Swapping side chains on a minibinder for a tetratricopeptide repeat protein

The target is a tetratricopeptide repeat protein from the spotted fever group, possibly a single domain of it.

Target sequence: MRKLGKYQDAIKSYDLAIKYKSDYAESYLEKGIALISMGKEKAAKANFHLALKYKPDLIVEYEAIINALRKLGNNLMADEIAEKIKILKDNL

Starting binder: SPESEIELRARFLVQALKAVGEESGGGEIDPDSPGARFFKRRPLDILEAALERLEEQYEEEPSPVTEAAIKLAKRLIAEKKQ

Predicted complex (target, then binder):
């Protein structure tokens, strides 16, 4: 399976979004997630720190959305987002 | 591509709007809540893309959840244009 190419393509997309809007915290978060999947822990940590630099309350905001998704019964998406936040927290 | 990025972000935002809209019944949300701050930080073009998808869903299958999400999205877009 060519999952490495999938992550490289995702990183290219996030890099373009960052070039367009350098302070968009979500692009740094998603890039960090992709980098963890590629085993690039140091680079991922750098991106997670940038995400929190540009949006210090990012975790609290996303946790509110996760809680709302669970109340609606959309546990699949809530779990997906919660995993991203867990990866961020675990790799600071 | 930039269009793929907008679409991906809009798909997530559709679900977030449904979830928070359901909580509020499509009404006003506390502007100081983390959920309100989440939406305030969404780019206008992503919110507009999410609204378009919600309206398409409503046309295909009307539902109270989709209706509440549409009402919330319209309010958020109106606030950004002020």
């Amino acid at each position: 399976m060519r999952k490495l190419g999938k992550y490289q393509d995702a990183i290219k997309s996030y890099d373009l979004a960052i070039k367009y809007k350098s302070d968009y915290a979500e692009s740094y978060l998603e890039k960090g997630i992709a980098l963890i999947s590629m085993g690039k822990e140091k680079a991922a940590k750098a991106n997670f720190h940038l995400a929190l630099k540009y949006k210090p309350d990012l975790i609290v905001e996303y946790e509110a959305i996760i809680n709302a998704l669970r109340k609606l019964g959309n546990n699949l998406m809530a779990d997906e987002i919660a995993e991203k936040i867990k990866i961020l927290k675990d790799n600071l | 591509s930039p269009e793929s990025e907008i679409e991906l972000r809009a798909r997530f935002l559709v679900q977030a709007l449904k979830a928070v809209g359901e909580e509020s019944g499509g009404g006003e949300i506390d502007p100081d809540s983390p959920g309100a701050r989440f939406f305030k930080r969404r780019p206008l073009d992503i919110l507009e893309a999410a609204l378009e998808r919600l309206e398409e869903q409503y046309e295909e299958e009307p539902s109270p959840v989709t209706e509440a999400a549409i009402k919330l999205a319209k309010r958020l877009i109106a606030e950004k244009k002020q």

All structures and binding changes here are a computer model's predictions, not observations.

Q: Binder L76, in helix 4, has no lasting contact with the target. What does the swap L76I do?

A: It ranks far better and becomes the template, the best design so far, on which the next swap is made. I76 stays off the target too, although binder E23 gains packing against target K71, and binder R41 against target E61. The local contacts do not explain the gain.

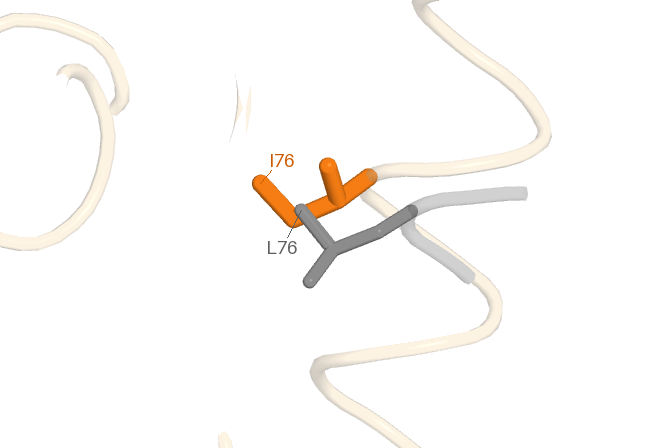
L76I, with the old side chain gray and the new one orange; target residues, blue in these close-ups, are too distant to appear. In every panel, a dashed line is a polar contact in that particular model; the description keeps to bonds found in a majority of the models.

Q: Binder K18, in helix 1, grazes target L72, while F38, in helix 2, rests on target E61, Y62 and I65. How does K18M with F38N fare?

A: The pair ranks far worse, and the model cannot place the binder reliably. A small polar asparagine may cover Y62 and I65 poorly, but either swap could be responsible.

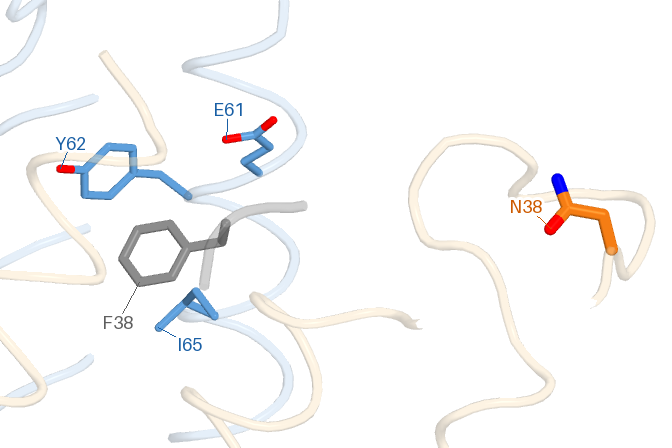
F38N overlaid on the earlier pose, with target E61, Y62 and I65.

Q: Binder A19, in helix 1, lies against target A68, L69 and L72. What follows from A19G?

A: This swap is predicted to boost binding and joins the template. G19 only brushes A68 and L72. Binder K18 now packs against target L72 and binder E22 against target K71, while some contacts go, including binder E23's salt bridge to K71. Removing the methyl group may let the helix settle differently.

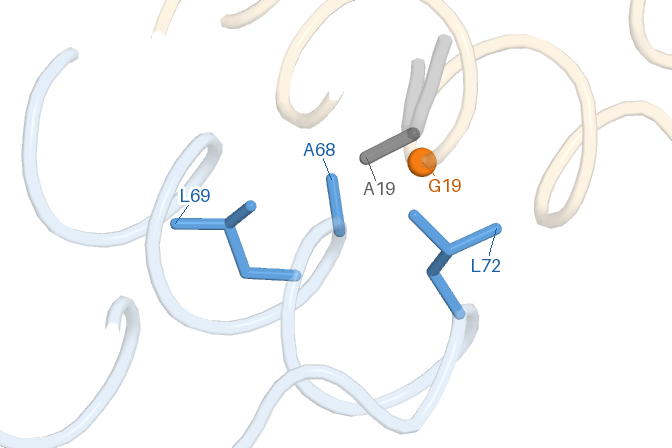
A19G beside target A68, L69 and L72.

Q: Binder V20, in helix 1, lightly touches target I65 and A68, and G35, in helix 2, skims target A64 and I65. What about V20F with G35L?

A: Together they rank far worse, with no dependable pose. Both add considerable bulk near the same target helix, so crowding is plausible, though their effects cannot be separated.

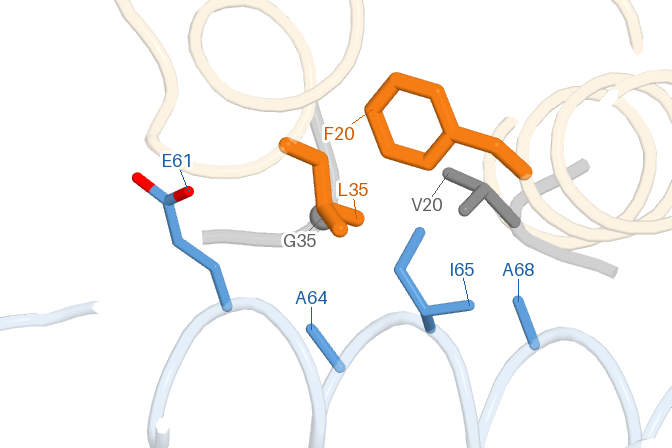
V20F and G35L near target E61, A64, I65 and A68.

Q: Binder K18 now leans on target L72. How does K18L compare?

A: It is predicted to diminish binding sharply, and the pose becomes uncertain. Leucine would seem a natural partner for L72, so the contacts offer no explanation.

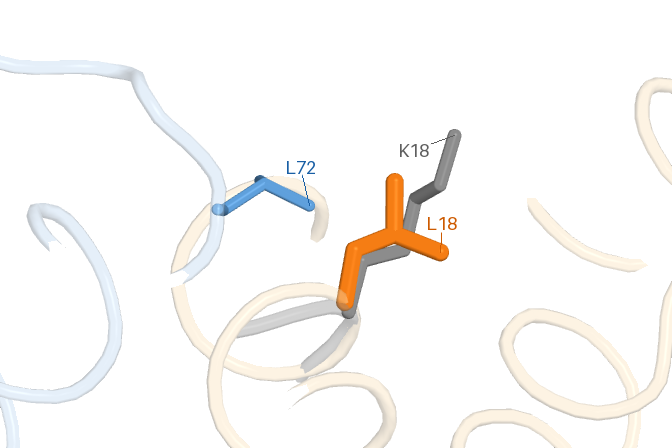
K18L overlaid on the earlier pose, with target L72.

Q: Binder F12, in helix 1, sits against target I81, and K18 against target L72. What happens with F12W and K18L?

A: This design ranks far worse. W12 reaches target M77, E80 and I81, and L18 keeps the L72 contact, but binder E23 loses its packing against target A68. K18L was already costly alone, so tryptophan's share is unclear.

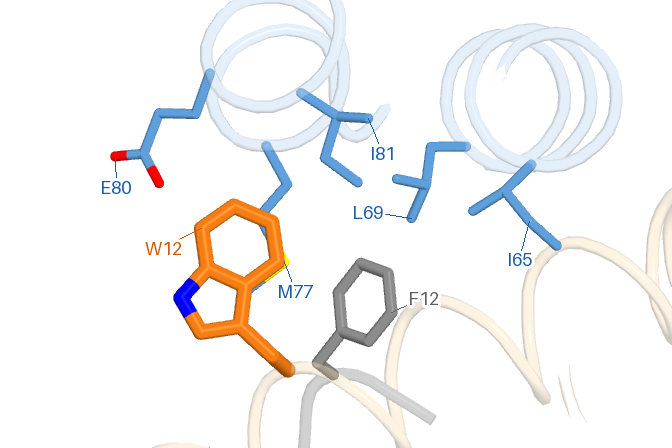
F12W among target I65, L69, M77, E80 and I81.

Q: Binder F12 contacts target I81, while A16, also in helix 1, just reaches target I65, A68 and L69. What do F12V and A16M bring?

A: The combination is predicted to be strongly deleterious, leaving no trustworthy pose. Valine may underfill the ring's space, methionine may overfill alanine's, or both.

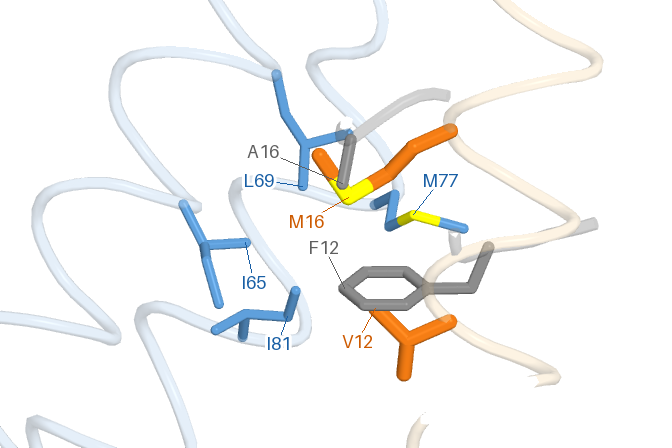
F12V and A16M with target I65, L69, M77 and I81.

Q: Binder E23, in helix 1, hydrogen-bonds to the backbone of target A68 and packs against A68 and K71. What if E23Q accompanies F12V, at the contact with target I81?

A: The result ranks far worse, again without a reliable pose. Glutamine removes a negative charge near K71. Both F12V designs fall, which casts suspicion on valine without isolating it.

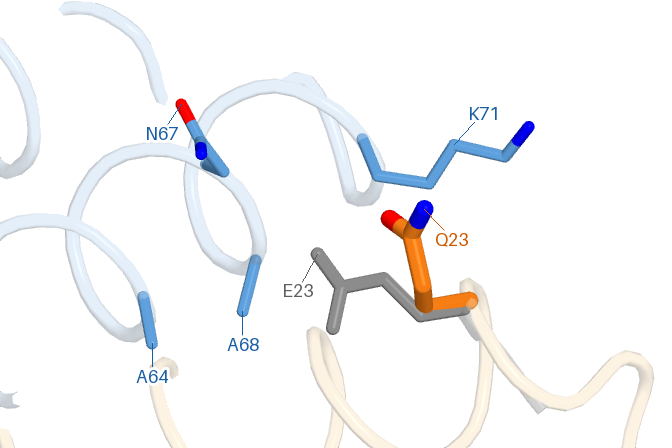
E23Q overlaid on the earlier pose, with target A64, N67, A68 and K71.

Q: What does K18M do alone, where the binder's lysine meets target L72?

A: It ranks far worse, and the binder's placement is uncertain. Methionine is long and flexible like lysine, so the L72 contact does not explain this. The earlier drop with K18M and F38N therefore need not have come from asparagine.

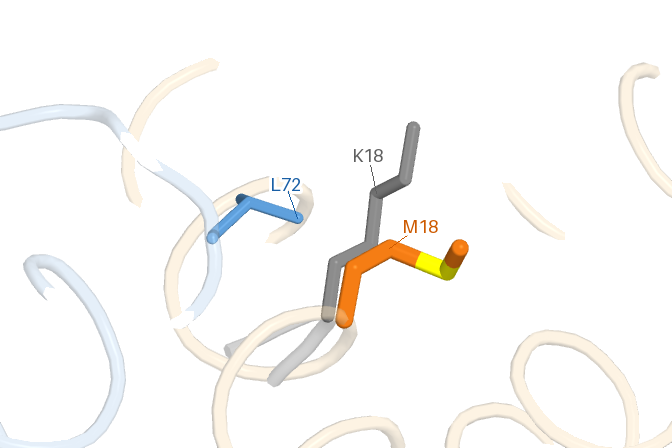
K18M next to target L72.

Q: Binder F39, in helix 2, presses on target I65. What is the effect of F39P?

A: The model predicts greatly diminished binding and finds no convincing pose. Proline removes the aromatic ring and cannot donate a backbone hydrogen bond, so it may disturb both the packing and the helix.

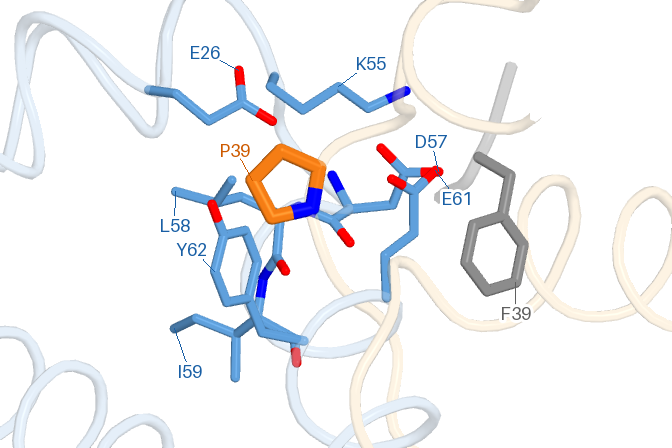
F39P overlaid on the earlier pose, with target residues including E26, L58, E61 and Y62.

Q: Binder F38 now covers target Y62 and I65. How does F38Y rank?

A: It ranks far worse, with no settled pose. Tyrosine adds only a hydroxyl, which suggests that this largely nonpolar spot lacks room or a hydrogen-bond partner for it.

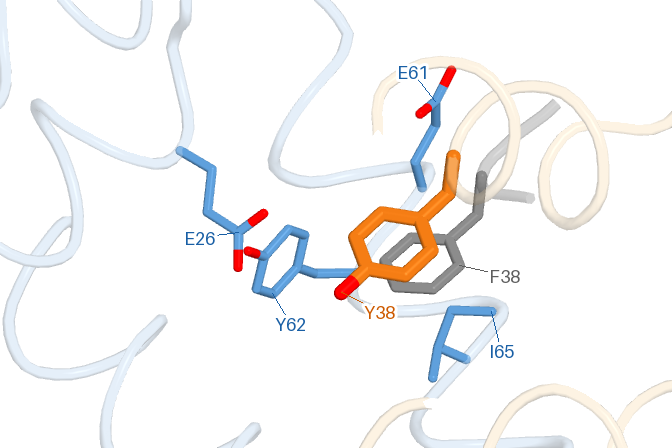
F38Y with target E26, E61, Y62 and I65.

Q: Binder R42, in a loop, forms a salt bridge with target E26. What comes of R42N?

A: The swap is predicted to be highly deleterious, and the model cannot position the binder with confidence. The much shorter asparagine probably cannot reach E26.

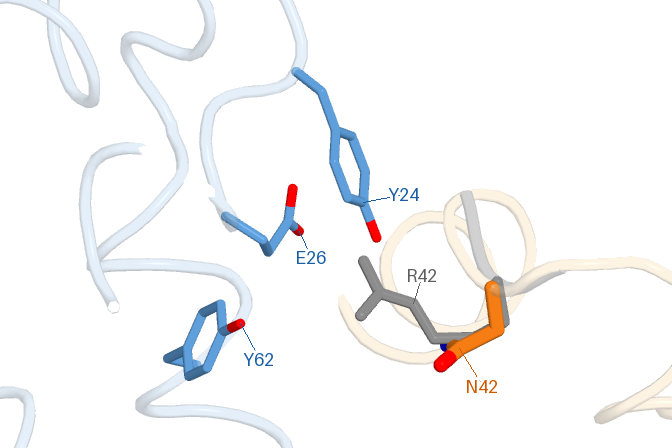
R42N overlaid on the earlier pose, with target Y24, E26 and Y62.

Q: In helix 1, binder E22 lies against target K71 and L72, and E23 engages target A68 and K71. What do E22L and E23L do together?

A: They rank far worse, and the binder adopts a different pose. L22 meets target Y62 and I65, while L23 meets target M77, E80 and I81. Two new leucines may draw this part of the helix toward nonpolar patches, displacing the original interface.

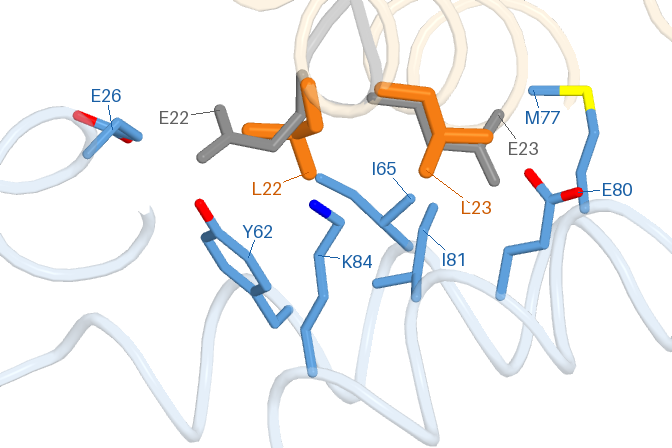
E22L and E23L, with the old binder overlaid on the new pose, near target Y62, I65, M77, E80 and I81.

Q: Binder K18 rests on target L72, and G35 grazes target A64 and I65. How does K18L with G35A fare?

A: The pair ranks better and becomes the template. L18 and A35 keep their predecessors' contacts. Binder F12 gains target L69, and binder R41 gains a backbone hydrogen bond to target Y24 and a salt bridge to target E26. Since K18L alone ranked far worse, G35A makes the difference in this pairing, perhaps by steadying helix 2 with little added bulk. G35A by itself is untested.

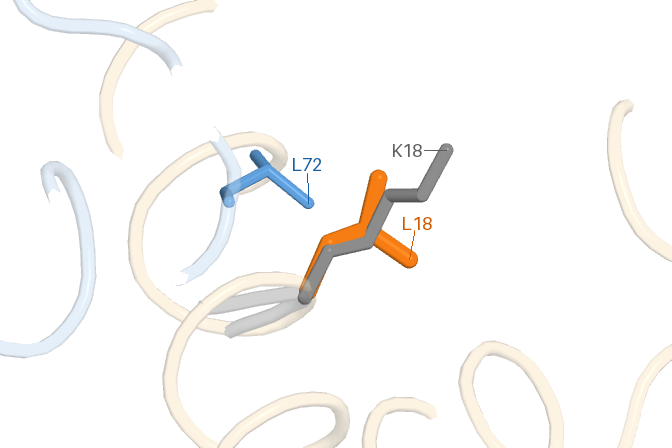
K18L beside target L72.

Q: In this template, binder R42 both packs against target E26 and forms a salt bridge with it. What does R42N do here?

A: It ranks far worse. N42 holds no lasting target contact, binder R37 loses packing against target E61, and binder R41 loses its bond to target Y24. A side chain too short for E26 seems to loosen its neighbors too.

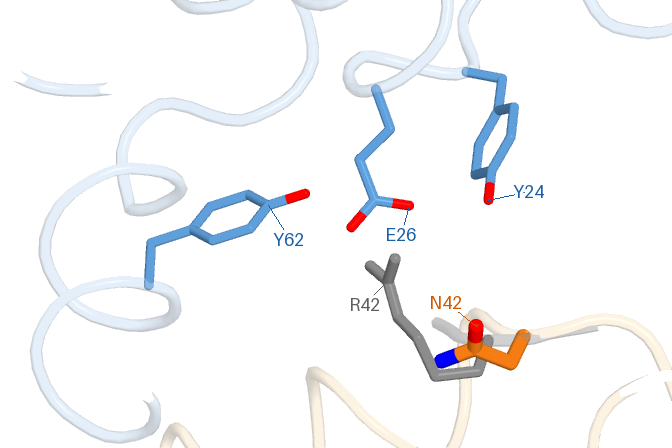
R42N near target Y24, E26 and Y62.

Q: Binder R37, in helix 2, forms salt bridges with target D57 and E61, packs against E61, and lies near the positive target K55. What about R37M?

A: It is predicted to be neutral, so the template keeps R37. M37 retains only the E61 packing. Relief from repulsion by K55 may offset the lost salt bridges, or those bridges may contribute little.

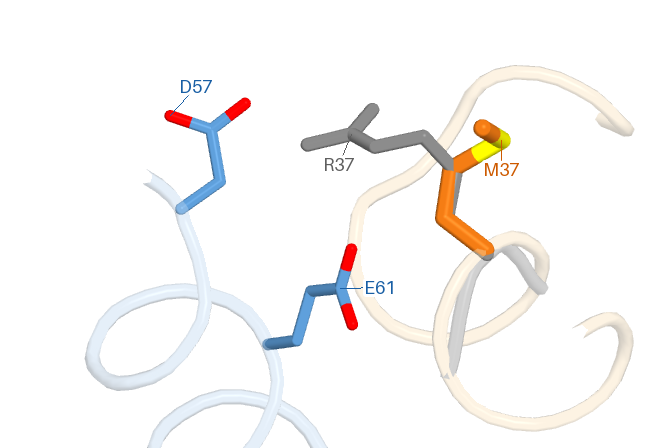
R37M with target D57 and E61.

Q: Binder E22 touches target K71, and R42 pairs with target E26. How do E22V and R42Q compare?

A: They rank about the same, and the template is unchanged. V22 still packs against K71, and Q42 hydrogen-bonds to E26. Glutamine is longer than asparagine, so reach may matter more than charge at 42, though the two swaps could offset each other.

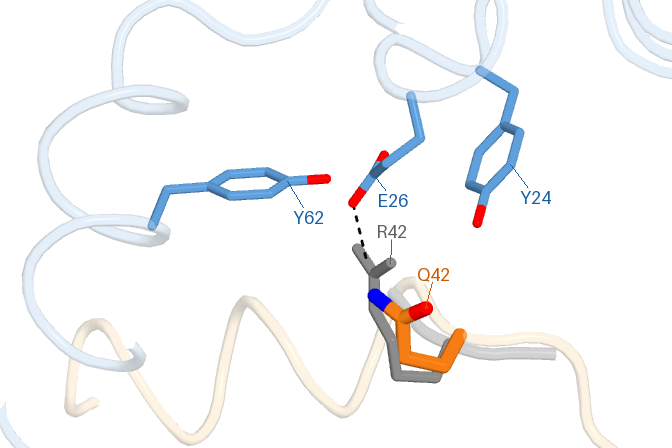
R42Q with target Y24, E26 and Y62.

The best design carries L76I, A19G, K18L and G35A. It ranks far better than the start, and the model is confident in its interface.

Final binder: SPESEIELRARFLVQALLGVGEESGGGEIDPDSPAARFFKRRPLDILEAALERLEEQYEEEPSPVTEAAIKLAKRIIAEKKQ

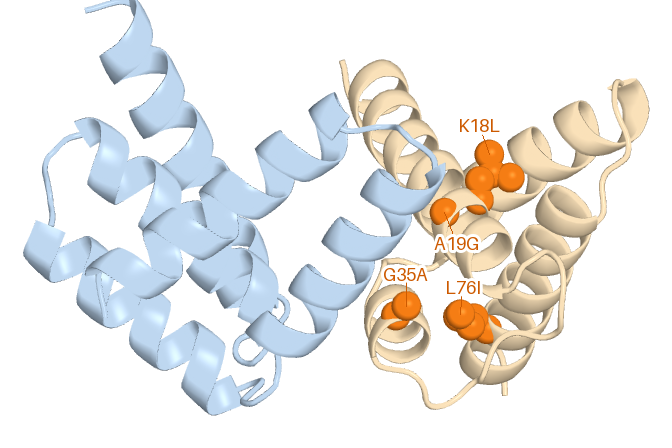
The final complex, with the target pale blue, the binder pale orange and the changed side chains as orange spheres.

For this target, the predictions favor a nonpolar center, with binder F12, F38 and F39 covering target Y62, I65, L69 and I81. Every design that replaces one of these rings ranks far worse, although F12 is never changed alone. Small residues are favored at binder 16, 19 and 35, close to the target helix bearing I65 and A68. Leucine at binder 18 suits target L72 when accompanied by A35, and isoleucine is preferred at binder 76, away from the interface.

Around that center, the modelled interface uses polar side chains: binder Q15 with target N74, binder E23 with target A68 and K71, and binder R41 with target E26 and E61. Binder 42 appears to need a long polar side chain that reaches E26, while charge looks dispensable at 37 and perhaps 22. The predictions argue against tyrosine at 38, proline at 39, asparagine at 42, leucine or methionine alone at 18, paired bulky residues at 20 and 35, and paired leucines at 22 and 23.